Designing a minibinder against glucosamine 6-phosphate N-acetyltransferase

The target was glucosamine 6-phosphate N-acetyltransferase from Poales.

Target sequence: MTQTQACFADLATLGDNHYVGVIEDPVSGRILASGSVLIERKFIRGGCKVGHIEDVVVDKAARRIHLGQRIVDHLVHYAKTIGCYKVILDCKPDLRGFYKKCGFVESNVQMALYF

Starting binder: SLPATKFKFRDAIKKNLKDEDFKNIALMVLARLMVRIRKSGIVYTEKEIQKMFIKELEKELPKKEISKLFN

Modelled complex:
Amino acid sequence: MTQTQACFADLATLGDNHYVGVIEDPVSGRILASGSVLIERKFIRGGCKVGHIEDVVVDKAARRIHLGQRIVDHLVHYAKTIGCYKVILDCKPDLRGFYKKCGFVESNVQMALYF
Amino acid sequence: SLPATKFKFRDAIKKNLKDEDFKNIALMVLARLMVRIRKSGIVYTEKEIQKMFIKELEKELPKKEISKLFN
């Protein structure tokens, strides 16, 4: 069953280069996926933009119908539309396969210093 | 601002809920609320948004879990 044909995506800017998307089941009103992209404007290369995907969440039941890829694709397409030359994210190691299916490649390692 | 409120509530979710399923539900509810508020065109205070968020969360999560978010 291709429940993705019955779902709809919604995306809104919250201001401050912050964009949020959701995918809902229009019949039940259940939230199936969500995510955000933050837009960083760099000062080198004439002010190029980089999109930062954060907080991708997919309902467990919806994972079998590829809604994770669909929400990420929506965020990536939005970032492209507004002129980002790349989109980046950080993920747990076990999600590498998932994001590779979305077209991402491994690039760098995140380092954190906590206070 | 609306992004600042979203980040504050997101941080509260990540810090105060331990169950991963409850975190994921709360993050999705927050995302939907942010989109709805932006599209309404209405500017709400953080306290008004918090009340809206709690009301939406009560549909999905036990009240005991929700009470952990805003101390």

All structures and binding effects described here were computed, not measured.

1. The starting binder was the first template, the running best on which mutations were made. In K14->F + K39->E, the old lysines had formed salt bridges with target D55 and D10, respectively. Predicted affinity was far lower. Neither replacement held a steady contact and the binder shifted, probably because these acidic target residues favor positive partners.

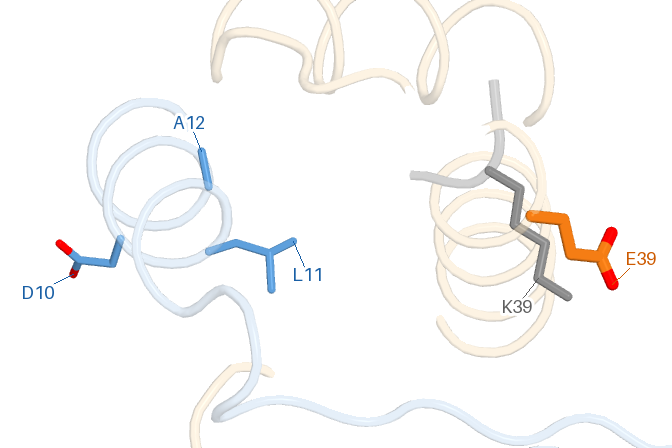
Binder K39->E near target D10, L11 and A12, with the old side chain gray, the new one orange and target residues blue. Throughout, dashed lines are the polar contacts of just the one model drawn; the description keeps to bonds found in a majority of the models.

2. N24->L + M28->W changed the second helix, where both old residues touched target V57 and the methionine also met I31, A33 and D59. The pair was expected to hurt greatly. The binder could not be placed reliably; perhaps tryptophan was too bulky for the methionine's site.

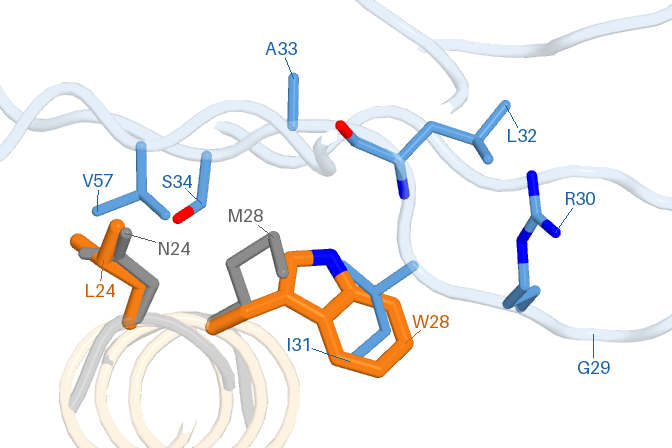
M28->W + N24->L, laid onto the template's pose, near target I31, A33 and V57.

3. D21->S + M28->F replaced an aspartate paired with target K60 and the methionine lying against target I31 and V57. This design was far inferior by the score. No dependable binding arrangement emerged, and either the lost charge or the rigid ring could have been responsible.

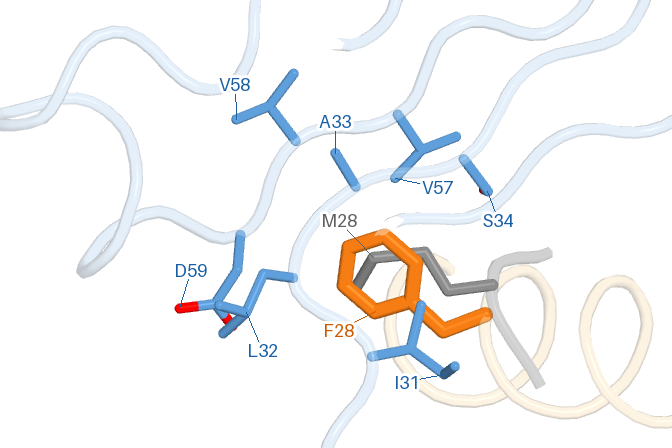
M28->F beside target I31, A33, V57 and D59.

4. In R38->Q + E60->Y, the arginine had lain along target A12, T13 and L14, hydrogen-bonding to the backbone, while the glutamate had no steady partner. Predicted affinity was higher, and this became the template. Glutamine kept the packing without those bonds, and tyrosine grazed target G29 and I31. The contacts did not readily explain the gain.

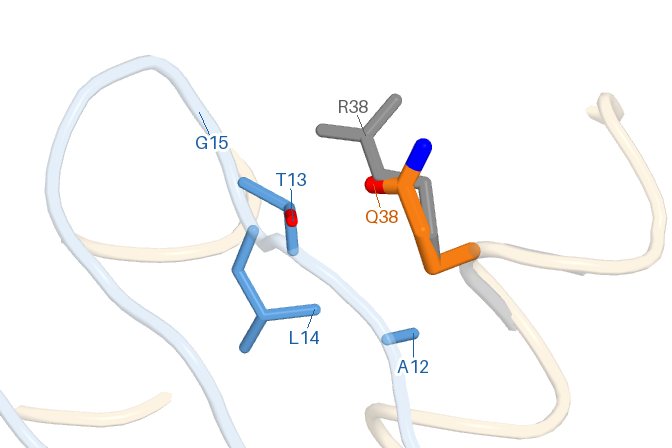
R38->Q alongside target A12 through G15.

5. K6->M + V29->T altered a lysine that touched target V20 and hydrogen-bonded to H18, and a valine resting on target I31. Predicted affinity was about the same, so the template stayed. Methionine retained the packing, while threonine only brushed target I31. The lysine's hydrogen bond thus seemed dispensable.

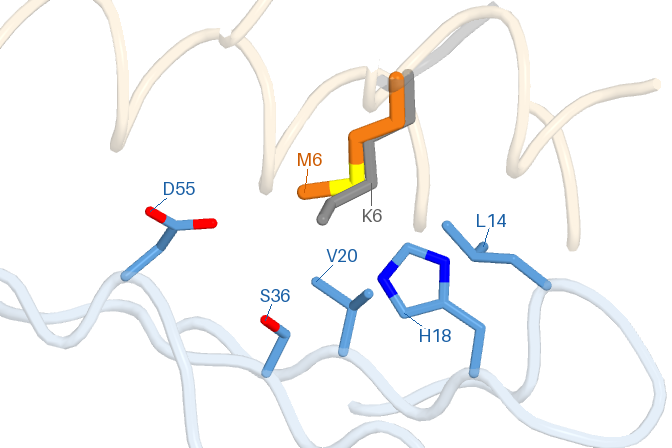
K6->M near target L14, H18, V20 and D55.

6. Next came N24->W + K39->W. The asparagine had touched target V57; the lysine had met target D10, A12 and the L11 backbone. These mutations were expected to hurt badly. No reliable placement was found, possibly because of the added bulk or the lost salt bridge to target D10.

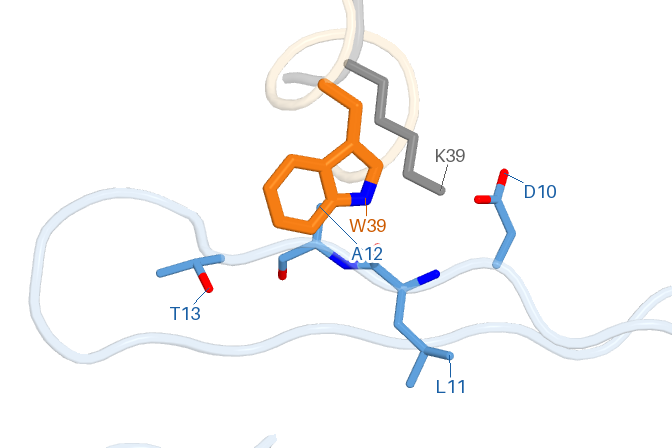
K39->W, overlaid on the template's pose, near target D10 through T13.

7. D21->K + M28->L reversed the charge facing target K60 and exchanged the methionine contacting target I31, A33, S34 and V57. Predicted affinity was lower. Leucine preserved that packing and added target D59, whereas lysine found no steady partner, making the broken salt bridge the likelier cause.

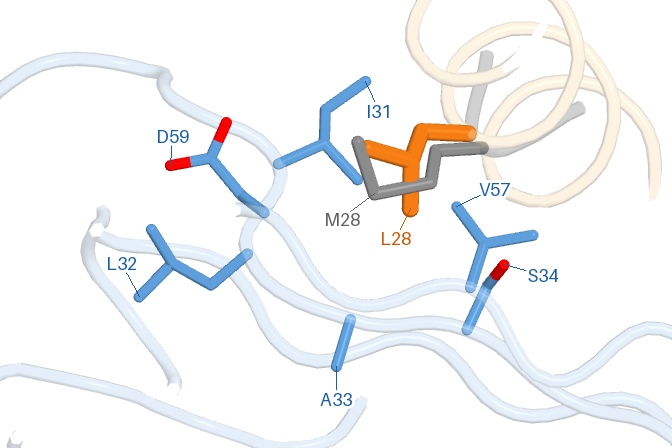
M28->L among target I31, A33, S34, V57 and D59.

8. In P3->S + R32->Q, the proline had rested on target L14, and the arginine had contacted target I31, the G29 backbone and, through a salt bridge, E24. The design was superior by the score and became the template. Serine made a backbone-to-backbone hydrogen bond with target L14, bonded to H18 and touched D16. Glutamine kept the arginine's partners, now hydrogen-bonding to target E24, and binder S1 bonded to target D16. Restoring the backbone NH that proline lacks may have helped, although neither mutation was tested alone.

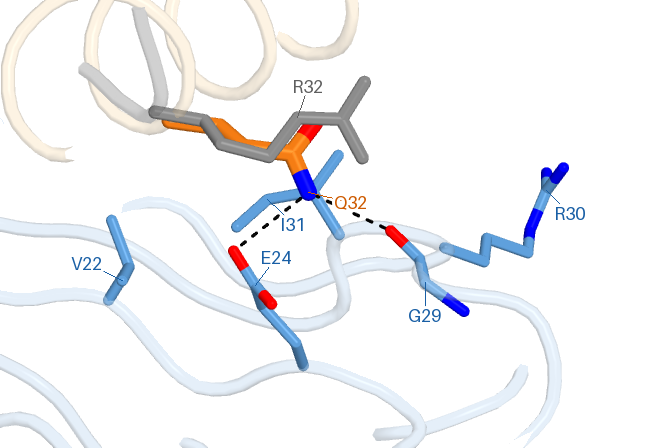
R32->Q near target E24, G29 and I31.

9. S1->T + R10->K exchanged a serine hydrogen-bonded to target D16 and an arginine paired with target D55. Predicted affinity was essentially unchanged, and the template was retained. Both interactions survived, presumably because the replacements offered similar chemistry, while binder K6 took over from K14 in bridging to target D55.

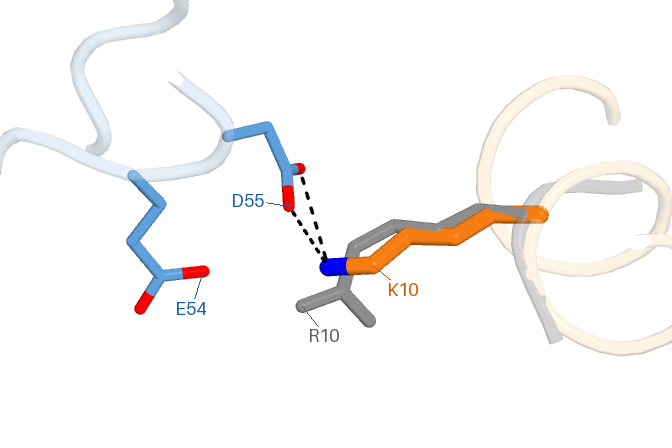
R10->K beside target E54 and D55.

10. Before A31->E + Q32->L, the alanine had skimmed target V20, V22 and S34, and the glutamine had hydrogen-bonded to target E24 and G29. This combination was expected to hurt severely. The complex had no trustworthy geometry. A charge beside the valines may have been costly, as may leucine's inability to form side-chain hydrogen bonds.

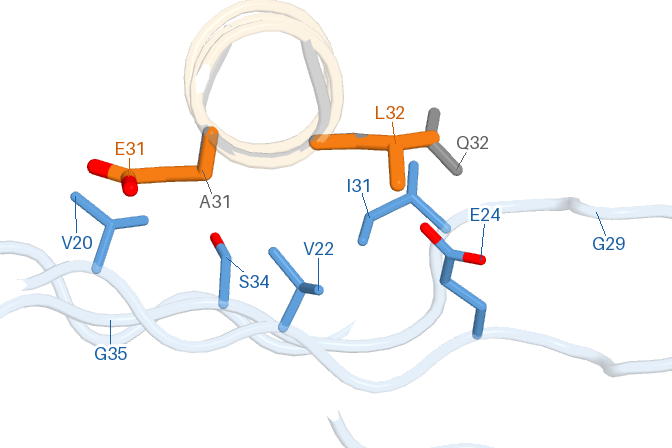
Q32->L + A31->E, placed on the template's pose, near target V20, V22, E24 and I31.

11. S3->G + K6->L changed residues that both touched target L14 and H18, with the serine also reaching D16 and the lysine V20. Predicted affinity was much lower. Glycine kept only the backbone bond to target L14, and leucine touched only that residue. The first helix seemed to need more than this bond to stay well seated.

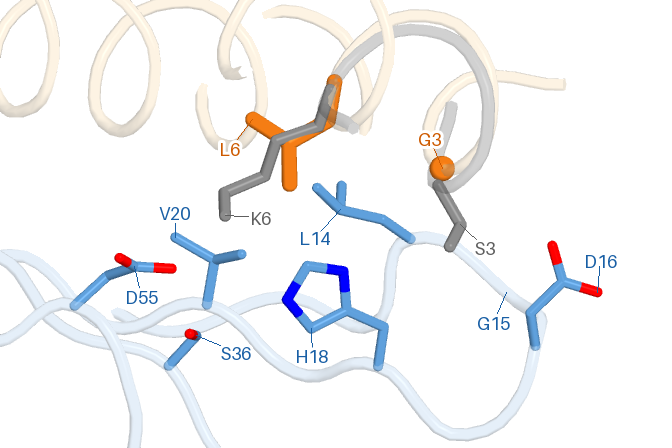
K6->L + S3->G near target L14, D16, H18 and V20.

12. F7->Y + K39->L replaced a ring lying against target H18 and L38, and the lysine engaging target D10 and the L11 backbone. By the score, the design was greatly inferior. Its position on the target was uncertain. Losing the lysine fit the earlier results, though the added hydroxyl could also have contributed.

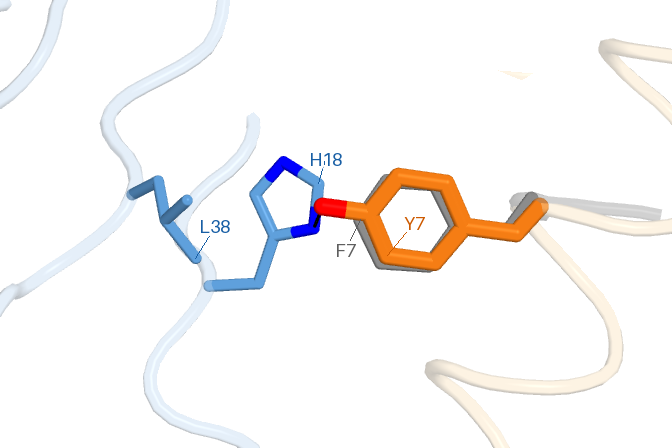
F7->Y beside target H18 and L38.

13. In L27->P + V35->M, the leucine had touched target V57, and the valine had covered target D10, A12, V20 and V22. Predicted affinity fell sharply. Methionine kept its site and added target L11, but proline merely grazed target S34. Proline probably strained the second helix, although crowding by methionine remained possible.

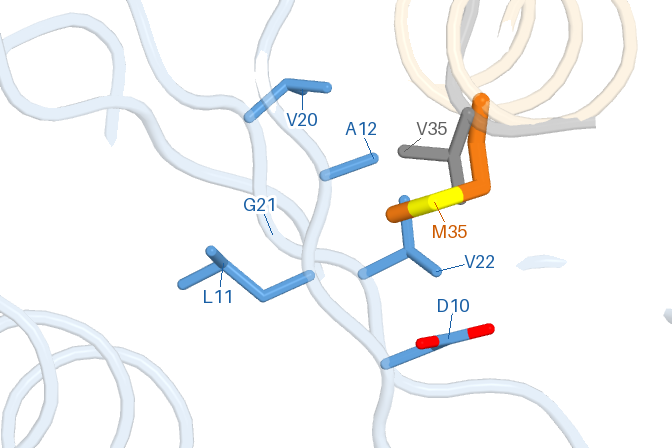
V35->M among target D10, L11, A12, V20 and V22.

14. F7->M + Y60->V removed rings that met target H18 and L38, and target R30 and I31, respectively. The design was roughly level by the score, leaving the template in place. Methionine touched only target H18 and valine had no steady contact, suggesting that neither ring was essential.

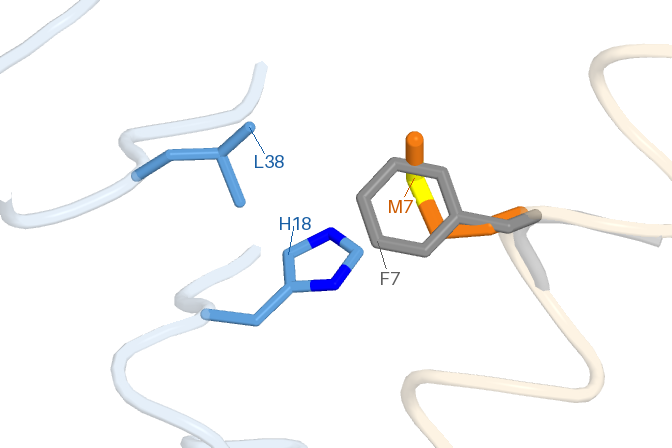
F7->M near target H18 and L38.

15. D21->F + Y60->W swapped the aspartate bridging to target K60 and the tyrosine resting on target R30 and I31. The mutations were expected to hurt substantially. No convincing bound arrangement resulted. The missing charge pair was again a plausible cause, with tryptophan's bulk an alternative.

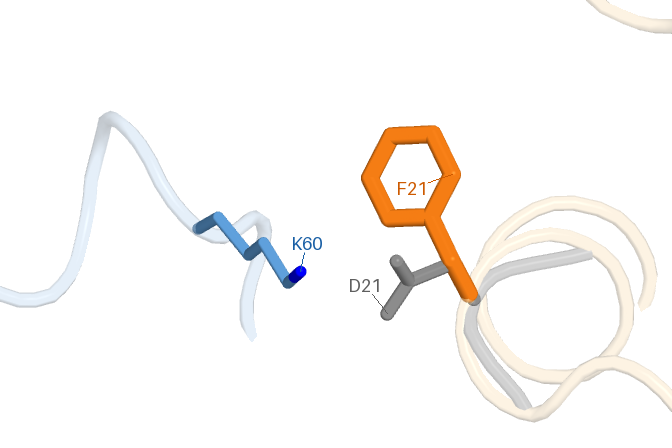
D21->F, superimposed on the template's pose, beside target K60.

16. With L2->Q + D21->H, the old leucine had touched target L14 and the aspartate had paired with target K60. Predicted affinity came out far lower. Neither new residue kept a steady contact, and binder S1 lost its bond to target D16. Lost hydrophobic packing and lost charge attraction may both have mattered.

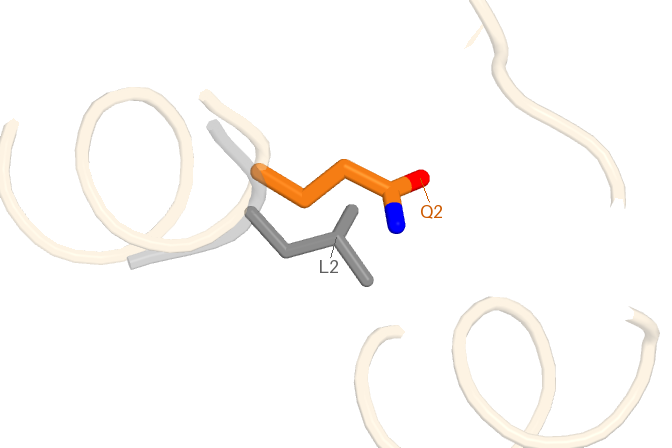
L2->Q, with the old binder laid onto the new pose and no target residue close enough to draw.

17. A31->W + Q32->S replaced the alanine lightly touching target V20, V22 and S34, and the glutamine contacting target E24, G29 and I31. The result was far inferior by the score. Tryptophan spread across target L14, H18, V20, S34 and D55, and serine still bonded to target E24. However, binder S3 lost its backbone bond to target L14, suggesting that the large ring displaced the first helix.

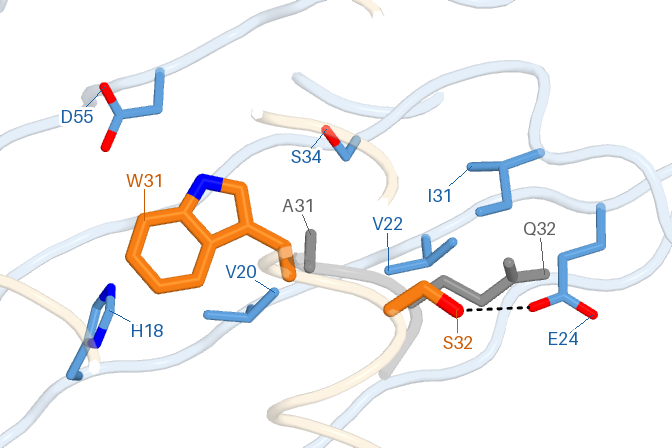
Q32->S + A31->W near target H18, V20, E24, I31 and D55.

The best overall was design 8, which carried P3->S + R32->Q + R38->Q + E60->Y. Its interface was modelled with confidence, and its predicted affinity was far higher than the starting binder's.

Final binder: SLSATKFKFRDAIKKNLKDEDFKNIALMVLAQLMVRIQKSGIVYTEKEIQKMFIKELEKYLPKKEISKLFN

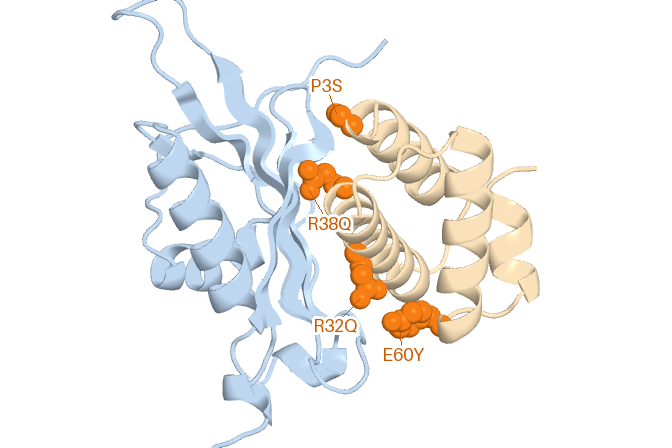
The final complex, with the target pale blue, the binder pale orange and side chains differing from the start as orange spheres.

The predictions favored complementary charges: an acid at binder position 21 for target K60, lysine at 39 for target D10, and positive residues near target D55. Every design replacing binder D21 or K39 was inferior, although each also carried another mutation.

They also favored a closely seated first helix, with binder L2, S3 and a long, flexible side chain at 6 covering the patch around target L14 and H18. On the second helix, hydrophobic binder L27, M28 and V35 covered nonpolar target residues, while glutamine served at 32 and 38. Binder positions 7 and 60 tolerated losing their rings. The changes to avoid, as far as paired mutations could show, were bulk or charge at binder position 31, aromatic rings at 28, glycine at 3 and proline within the second helix.